Scientist: How does a helical minibinder grip a site made of strands and loops, where aromatic rings need covering and backbone groups need hydrogen-bond partners? The target is a DUF6916 domain-containing protein from Shewanella.

Its sequence: MHSIEDFNFKNIEAIKGELLLVEDTQGNSLSVTVRGVRTGSAHSGDYESFTTHLVDNEPQRIPQGSYNFSHSKIGQHFLFCTATSATDYEIVINRSKISQSPP

The starting binder, 94 residues long: SMEEVLKFMEALSEEDAKKAFEQLLRSPGIPEKKIKKIMDKLKEFYEASDEERKKRLKEILKDMKKIVEKNPEAAEQMRNQFGPKIYDEIKELN

The two are predicted to dock like this:
């Protein structure tokens, strides 16, 4: 059971080198490798700001767009990725962290 | 509240904000001309004085609210990539 908050810097860093399943809305699927992750300017105690770098072994298989990205440690999430080269892709996250303080 | 969104936007560098908004706005069905208009407003936000920044942000968020109301894919992307907290603030904007 996973929320979008499980797609976070720590969890992605922990799965570096592992595969993400990528599914389009037509049921087609393939896998890409998590090459790495880097923090953005806002990354802090209050915000998750990071970019996931993905690589495919074959060129130009994933047009820029939105897909379901899945891994057992992060769940399945509908996210937009950009193509940065023929084989490389990025998913950019910039969000406020949800407060965990009790009421 | 607008202040929470303002803090969020001020925490982002202009470069990171451009990436985030461009990714969101590249959803299917959004015209290139509309994307450029919003991206120009984003640039104006980061160039604005402290007195004008909140006004510029409000203009951007009104455009974004209209987009997410008409585009379910963009709405889902806003919620996932800006998070549910910021998404809810934008949806509740008057």
């Amino acid at each position: 059971m996973h929320s979008i908050e499980d797609f976070n810097f720590k969890n992605i860093e922990a799965i570096k080198g592992e595969l993400l399943l990528v599914e389009d809305t037509q049921g087609n699927s393939l896998s890409v490798t998590v090459r790495g992750v880097r923090t953005g300017s806002a990354h802090s105690g209050d915000y998750e700001s990071f970019t996931t770098h993905l690589v495919d072994n074959e060129p130009q298989r994933i047009p820029q767009g939105s897909y379901n990205f899945s891994h057992s440690k992060i769940g399945q999430h509908f996210l937009f990725c950009t193509a940065t080269s023929a084989t490389d892709y990025e998913i950019v996250i910039n969000r406020s962290k949800i407060s965990q303080s009790p009421p | 509240s607008m202040e929470e969104v303002l803090k969020f936007m001020e925490a982002l560098s202009e470069e990171d904000a451009k990436k985030a908004f461009e990714q969101l706005l590249r959803s299917p069905g959004i015209p290139e001309k509309k994307i450029k208009k919003i991206m120009d407003k984003l640039k104006e936000f980061y160039e604005a004085s402290d007195e004008e920044r909140k006004k510029r942000l409000k203009e951007i968020l009104k455009d974004m609210k209209k987009i997410v109301e008409k585009n379910p894919e963009a709405a889902e992307q806003m919620r996932n990539q800006f998070g549910p907290k910021i998404y809810d603030e934008i949806k509740e904007l008057n």

Colleague: All structures and binding effects here are predictions from modelled interfaces, not measurements. Each step mutates the incumbent, the best design so far. Residues are the binder's unless I assign them to the target.

Scientist: What does E73→S + G83→S do?

Colleague: E73 in helix 5 rests on target F78, and loop residue G83 grazes target R95. Predicted binding is reduced. Both serines make only marginal contact, and Q77 stops packing against target F78, so uncovering that ring may be the cost.

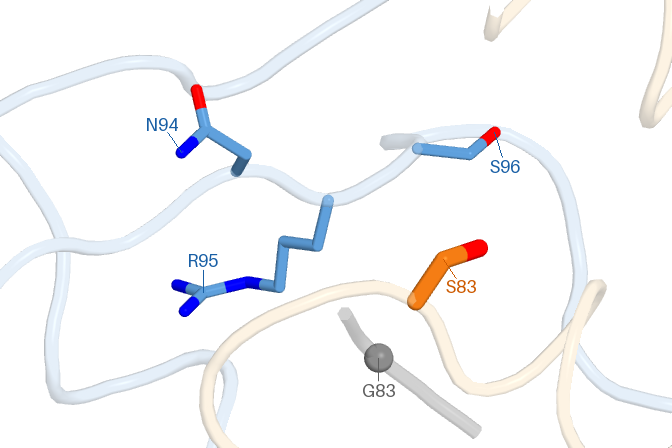
G83→S near target N94, R95 and S96, with the old residue gray, the new orange and the target blue. Here and below, any dashes link polar atoms that lie close in one sampled model; only those that persist from model to model count as bonds in the text.

Scientist: And Q23→W + R26→A, in helix 2?

Colleague: Both original residues lie against target F80, and Q23 also touches target V92 and hydrogen-bonds to its backbone. The pair ranks better and becomes the incumbent. W23, A26 and E22 now meet target F80, with A26 also reaching target G65. Nonpolar packing probably outweighs the lost hydrogen bonding, though neither mutation can take sole credit.

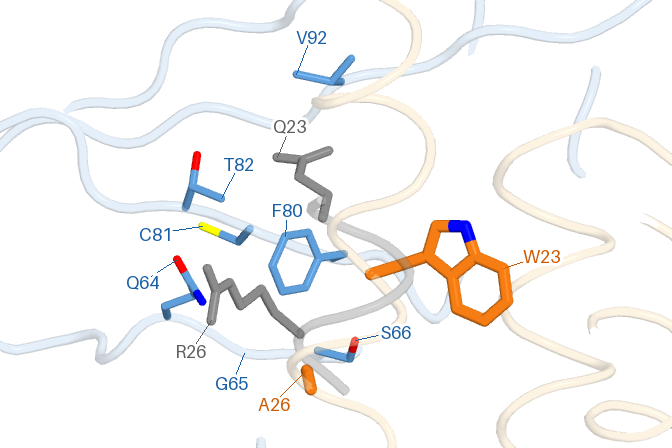
Q23→W + R26→A around target G65, F80 and V92.

Scientist: What about Q81→N?

Colleague: Q81 in helix 5 bonds backbone to backbone with target N94. Predicted affinity falls. The shorter asparagine keeps that bond, so the contacts leave the loss unexplained.

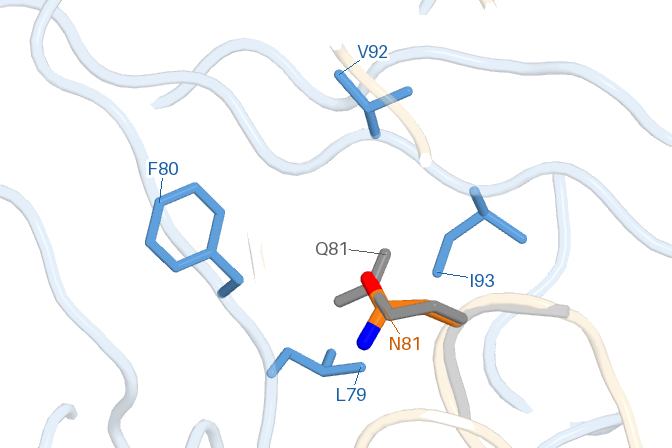
Q81→N beside target L79, F80, V92 and I93.

Scientist: How does N80→M + I86→D fare?

Colleague: N80 in helix 5 touches target I4 and hydrogen-bonds to target F78's backbone, while I86 in helix 6 leans on target S96. The predicted loss is large. No reliable pose emerges, so I can only suggest that removing an amide or adding a charge disrupts the fit.

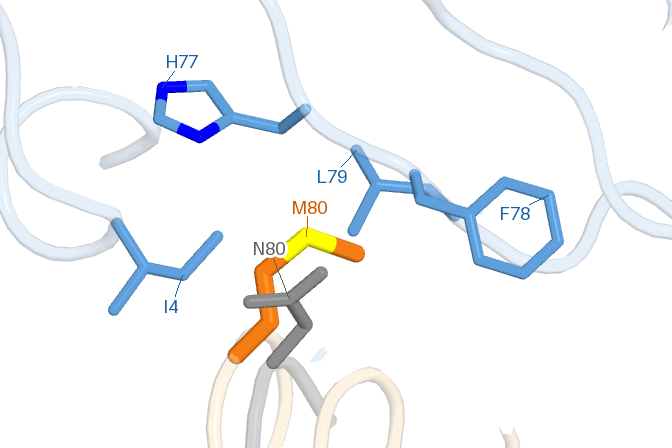
N80→M overlaid on the earlier pose, near target I4, F78 and L79.

Scientist: And F8→L + D16→E?

Colleague: F8 in helix 1 contacts target Y47, N94 and R95, and D16 in helix 2 hydrogen-bonds to target S41. This step outperforms in silico and is carried forward. L8 still meets target Y47 and N94, E16 adds packing to its bonds with target S41, and E4 engages target Y47 and S96. A smaller hydrophobe and a longer acid may together seat the binder better.

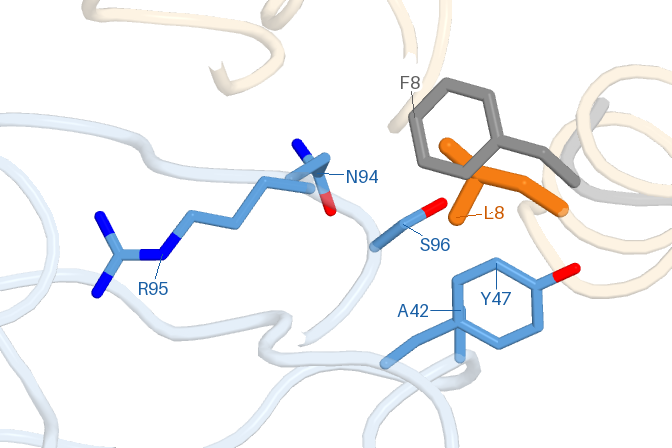
F8→L among target Y47, N94 and R95.

Scientist: What happens with E4→Q + E16→A?

Colleague: E4 in helix 1 holds target Y47 and S96, and E16 holds target S41. The variant ranks worse. Q4 preserves its position's contacts, whereas A16 has no lasting ones, making lost bonds to target S41 the likelier cause.

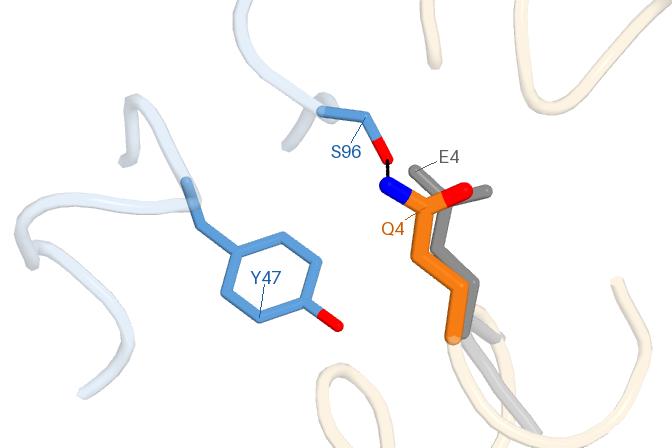
E4→Q beside target Y47 and S96.

Scientist: And E16→R alone?

Colleague: E16 bonds to both the side chain and backbone of target S41. The result is a predicted loss. Arginine instead touches target G40 and bonds to target S49, F50, T51, I93 and N94. These apparently cannot replace a carboxylate accepting hydrogen bonds from the serine.

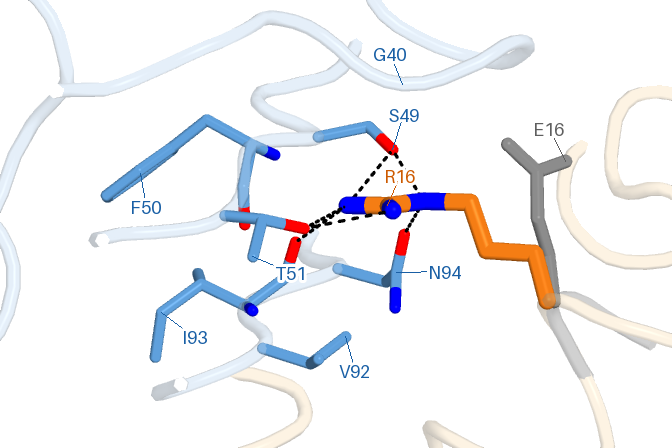
E16→R among target G40, S49, T51 and N94.

Scientist: What about K7→A + F82→Y?

Colleague: K7 in helix 1 forms a salt bridge with target D46 and lies along target Y47. F82 in helix 5 skims target N94, R95 and S96. Predicted binding is essentially unchanged, and the incumbent stays. The bridge disappears and Y82 remains peripheral, but Q81 gains bonds to the target backbone at F80 and V92, perhaps compensating.

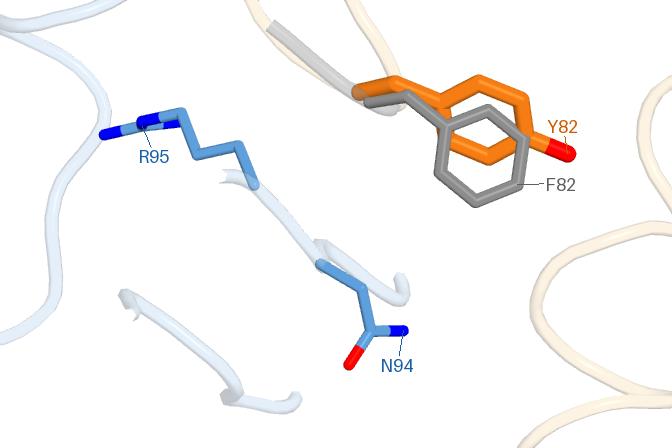
F82→Y near target N94 and R95.

Scientist: How about E4→D + L12→W?

Colleague: E4 contacts target Y47 and S96, and loop residue L12 nestles against target A42 and N94. The pair underperforms in silico. D4 retains only a backbone hydrogen bond to target Y47, while W12 bonds to target N94 but leaves target A42. The bulky ring may fit poorly, though either mutation could be responsible.

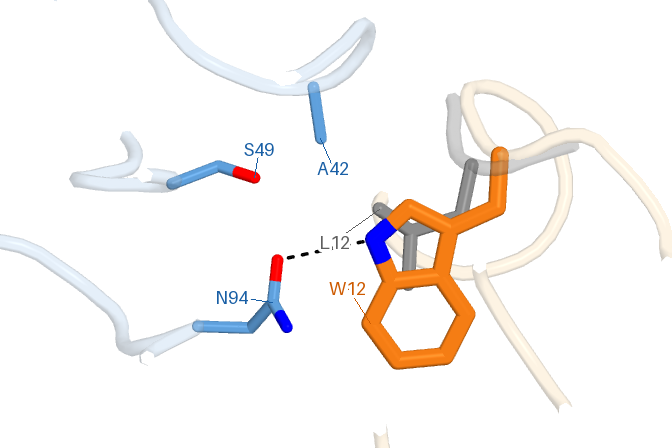
L12→W beside target A42, S49 and N94.

Scientist: And L12→E + G83→Q?

Colleague: L12 covers target A42 and N94, and G83 brushes target R95. Predicted affinity falls sharply. The binder shifts, neither new residue keeps hold of the target, and E4 loses its contacts. Charge at a nonpolar contact, or lost glycine flexibility, could explain it.

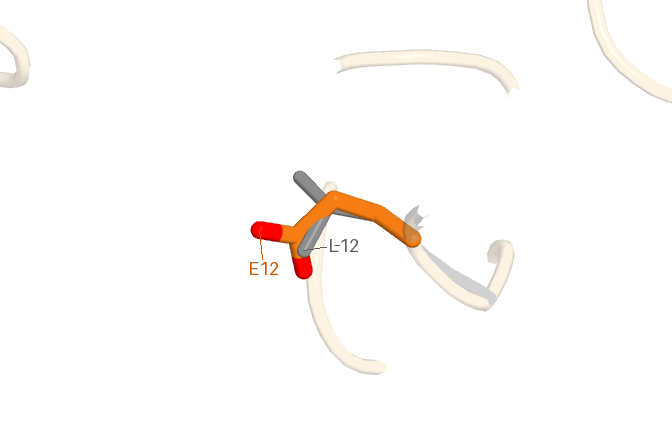
L12→E with the old binder overlaid on the new pose, and no target residue close enough to draw.

Scientist: What does A26→V do?

Colleague: A26 sits against target G65 and F80. It ranks about the same, so alanine stays. Valine touches the same residues, suggesting room for a little extra bulk but no reward for it.

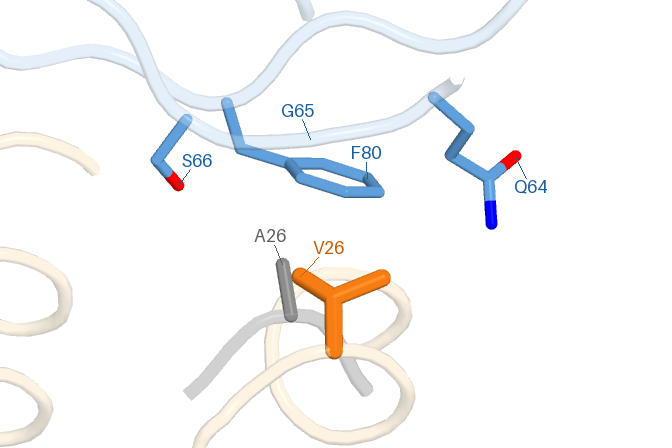
A26→V beside target G65 and F80.

Scientist: And A20→F + E22→S, in helix 2?

Colleague: A20 just reaches target N94, and E22 lies against target F80. Predicted binding is reduced. F20 spreads over target V92, I93 and N94, S22 still meets target F80, and K19 gains a salt bridge to target E90, while K85 leaves target S96. These contacts do not readily explain the loss.

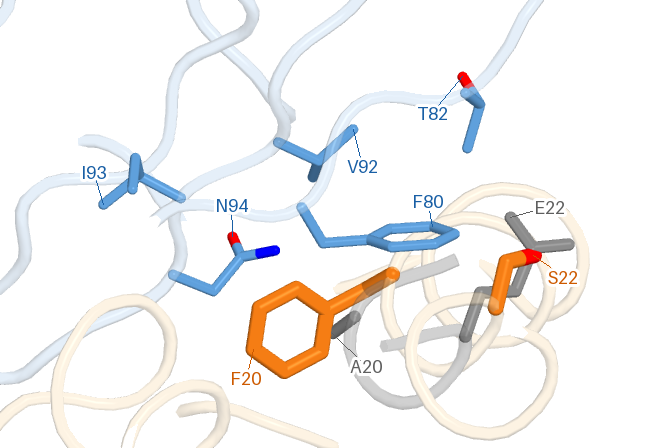
A20→F + E22→S near target F80, V92, I93 and N94.

Scientist: What about L8→I?

Colleague: L8 is tucked against target Y47 and N94. This ranks far worse. Isoleucine keeps only the tyrosine contact, and E4 loses target Y47 and S96. Since the side chains are isomers, shape is the likely issue: branching nearer the backbone may unseat helix 1.

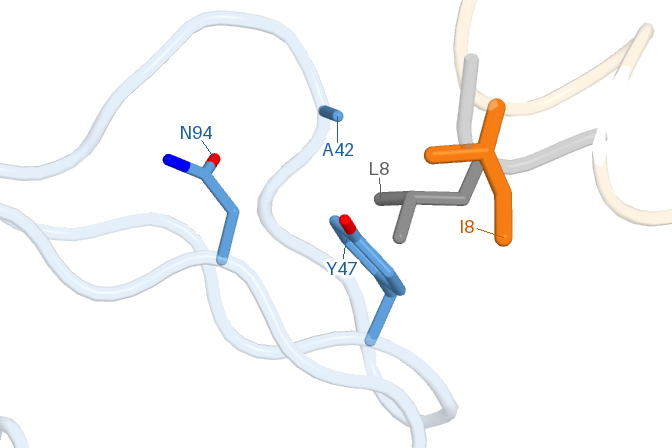
L8→I among target A42, Y47 and N94.

Scientist: And L25→N + I86→M?

Colleague: L25 in helix 2 hardly reaches target Q64, and I86 rests on target S96. Predicted binding is greatly reduced, with no dependable pose to inspect. Both steps altering I86 end this way, hinting that it matters, although asparagine could also destabilize helix 2.

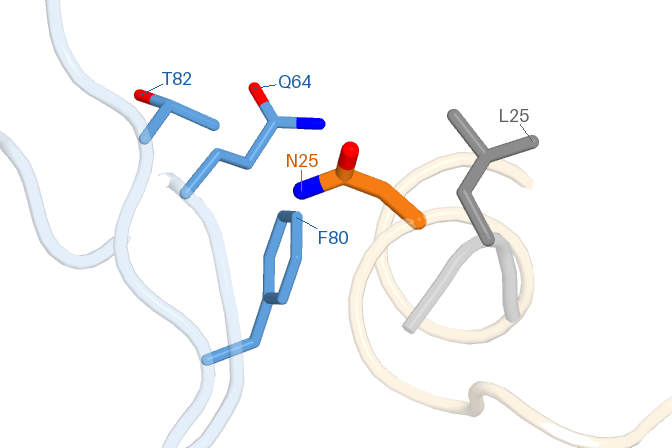
L25→N overlaid on the earlier pose, near target Q64, F80 and T82.

Scientist: How does L12→I + K19→I fare?

Colleague: L12 touches target A42 and N94, while K19 in helix 2 sits near the likewise positive target R38. The variant underperforms in silico. I19 trades that repulsion for contact with target V92, but I12 loses target N94. Leucine's shape may matter here too, though the effects are not separated.

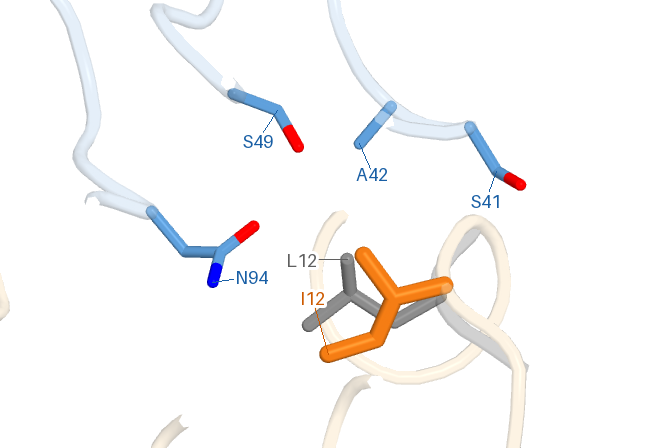
L12→I near target S41, A42 and N94.

Scientist: And E4→K?

Colleague: E4 has packing and a backbone hydrogen bond with target Y47, and also bonds to target S96. Predicted affinity rises, making this the incumbent. K4 keeps only the backbone bond, while Q77 gains one to target F78's backbone. A positive charge might suit the neighborhood of target D46, but K4 shows no salt bridge, so the reason is uncertain.

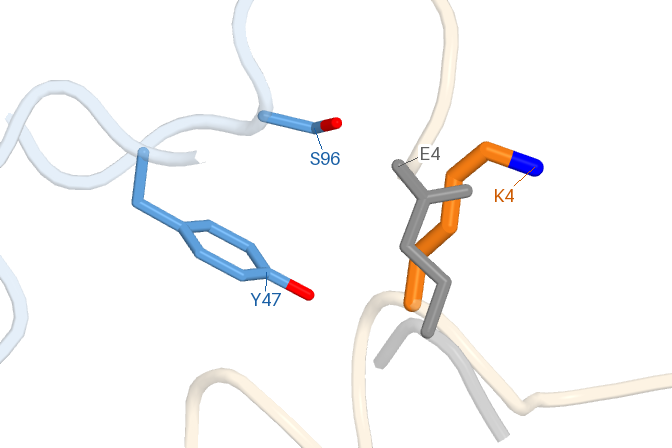
E4→K beside target Y47 and S96.

Scientist: Which design is best overall?

Colleague: The one carrying E4→K + F8→L + D16→E + Q23→W + R26→A. It ranks far better than the start, with a confidently predicted interface.

Its sequence: SMEKVLKLMEALSEEEAKKAFEWLLASPGIPEKKIKKIMDKLKEFYEASDEERKKRLKEILKDMKKIVEKNPEAAEQMRNQFGPKIYDEIKELN

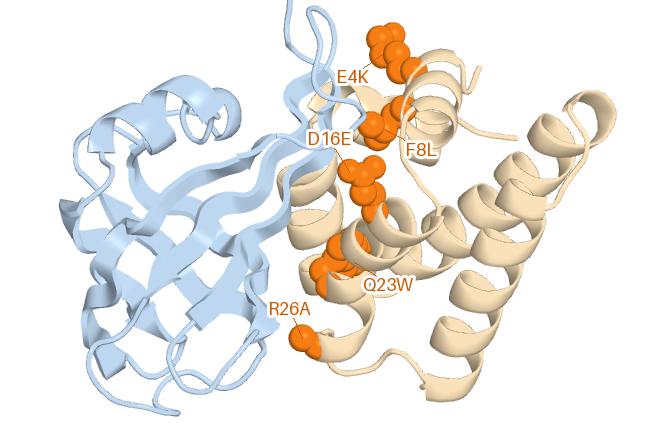
The whole final complex, target pale blue and binder pale orange, with side chains that differ from the start as orange spheres.

Scientist: So what does this target want from a binder?

Colleague: The predictions favor leucine at position 8 against target Y47 and N94, probably leucine at 12 against target A42 and N94, and glutamate at 16 bonding to target S41. They prefer lysine to glutamate at 4. Around target F80, they favor tryptophan at 23 together with a small nonpolar residue at 26. Q77, N80 and Q81 supply hydrogen bonds to the backbone of the target's strands, and I86 covers target S96.

They argue against isoleucine at 8, arginine at 16 and asparagine at 81. Replacing L12, G83 or I86 also looks risky, though that evidence comes only from paired mutations. Throughout, the predictions seem to reward side-chain shape and well-placed hydrogen bonds more than simply adding contacts.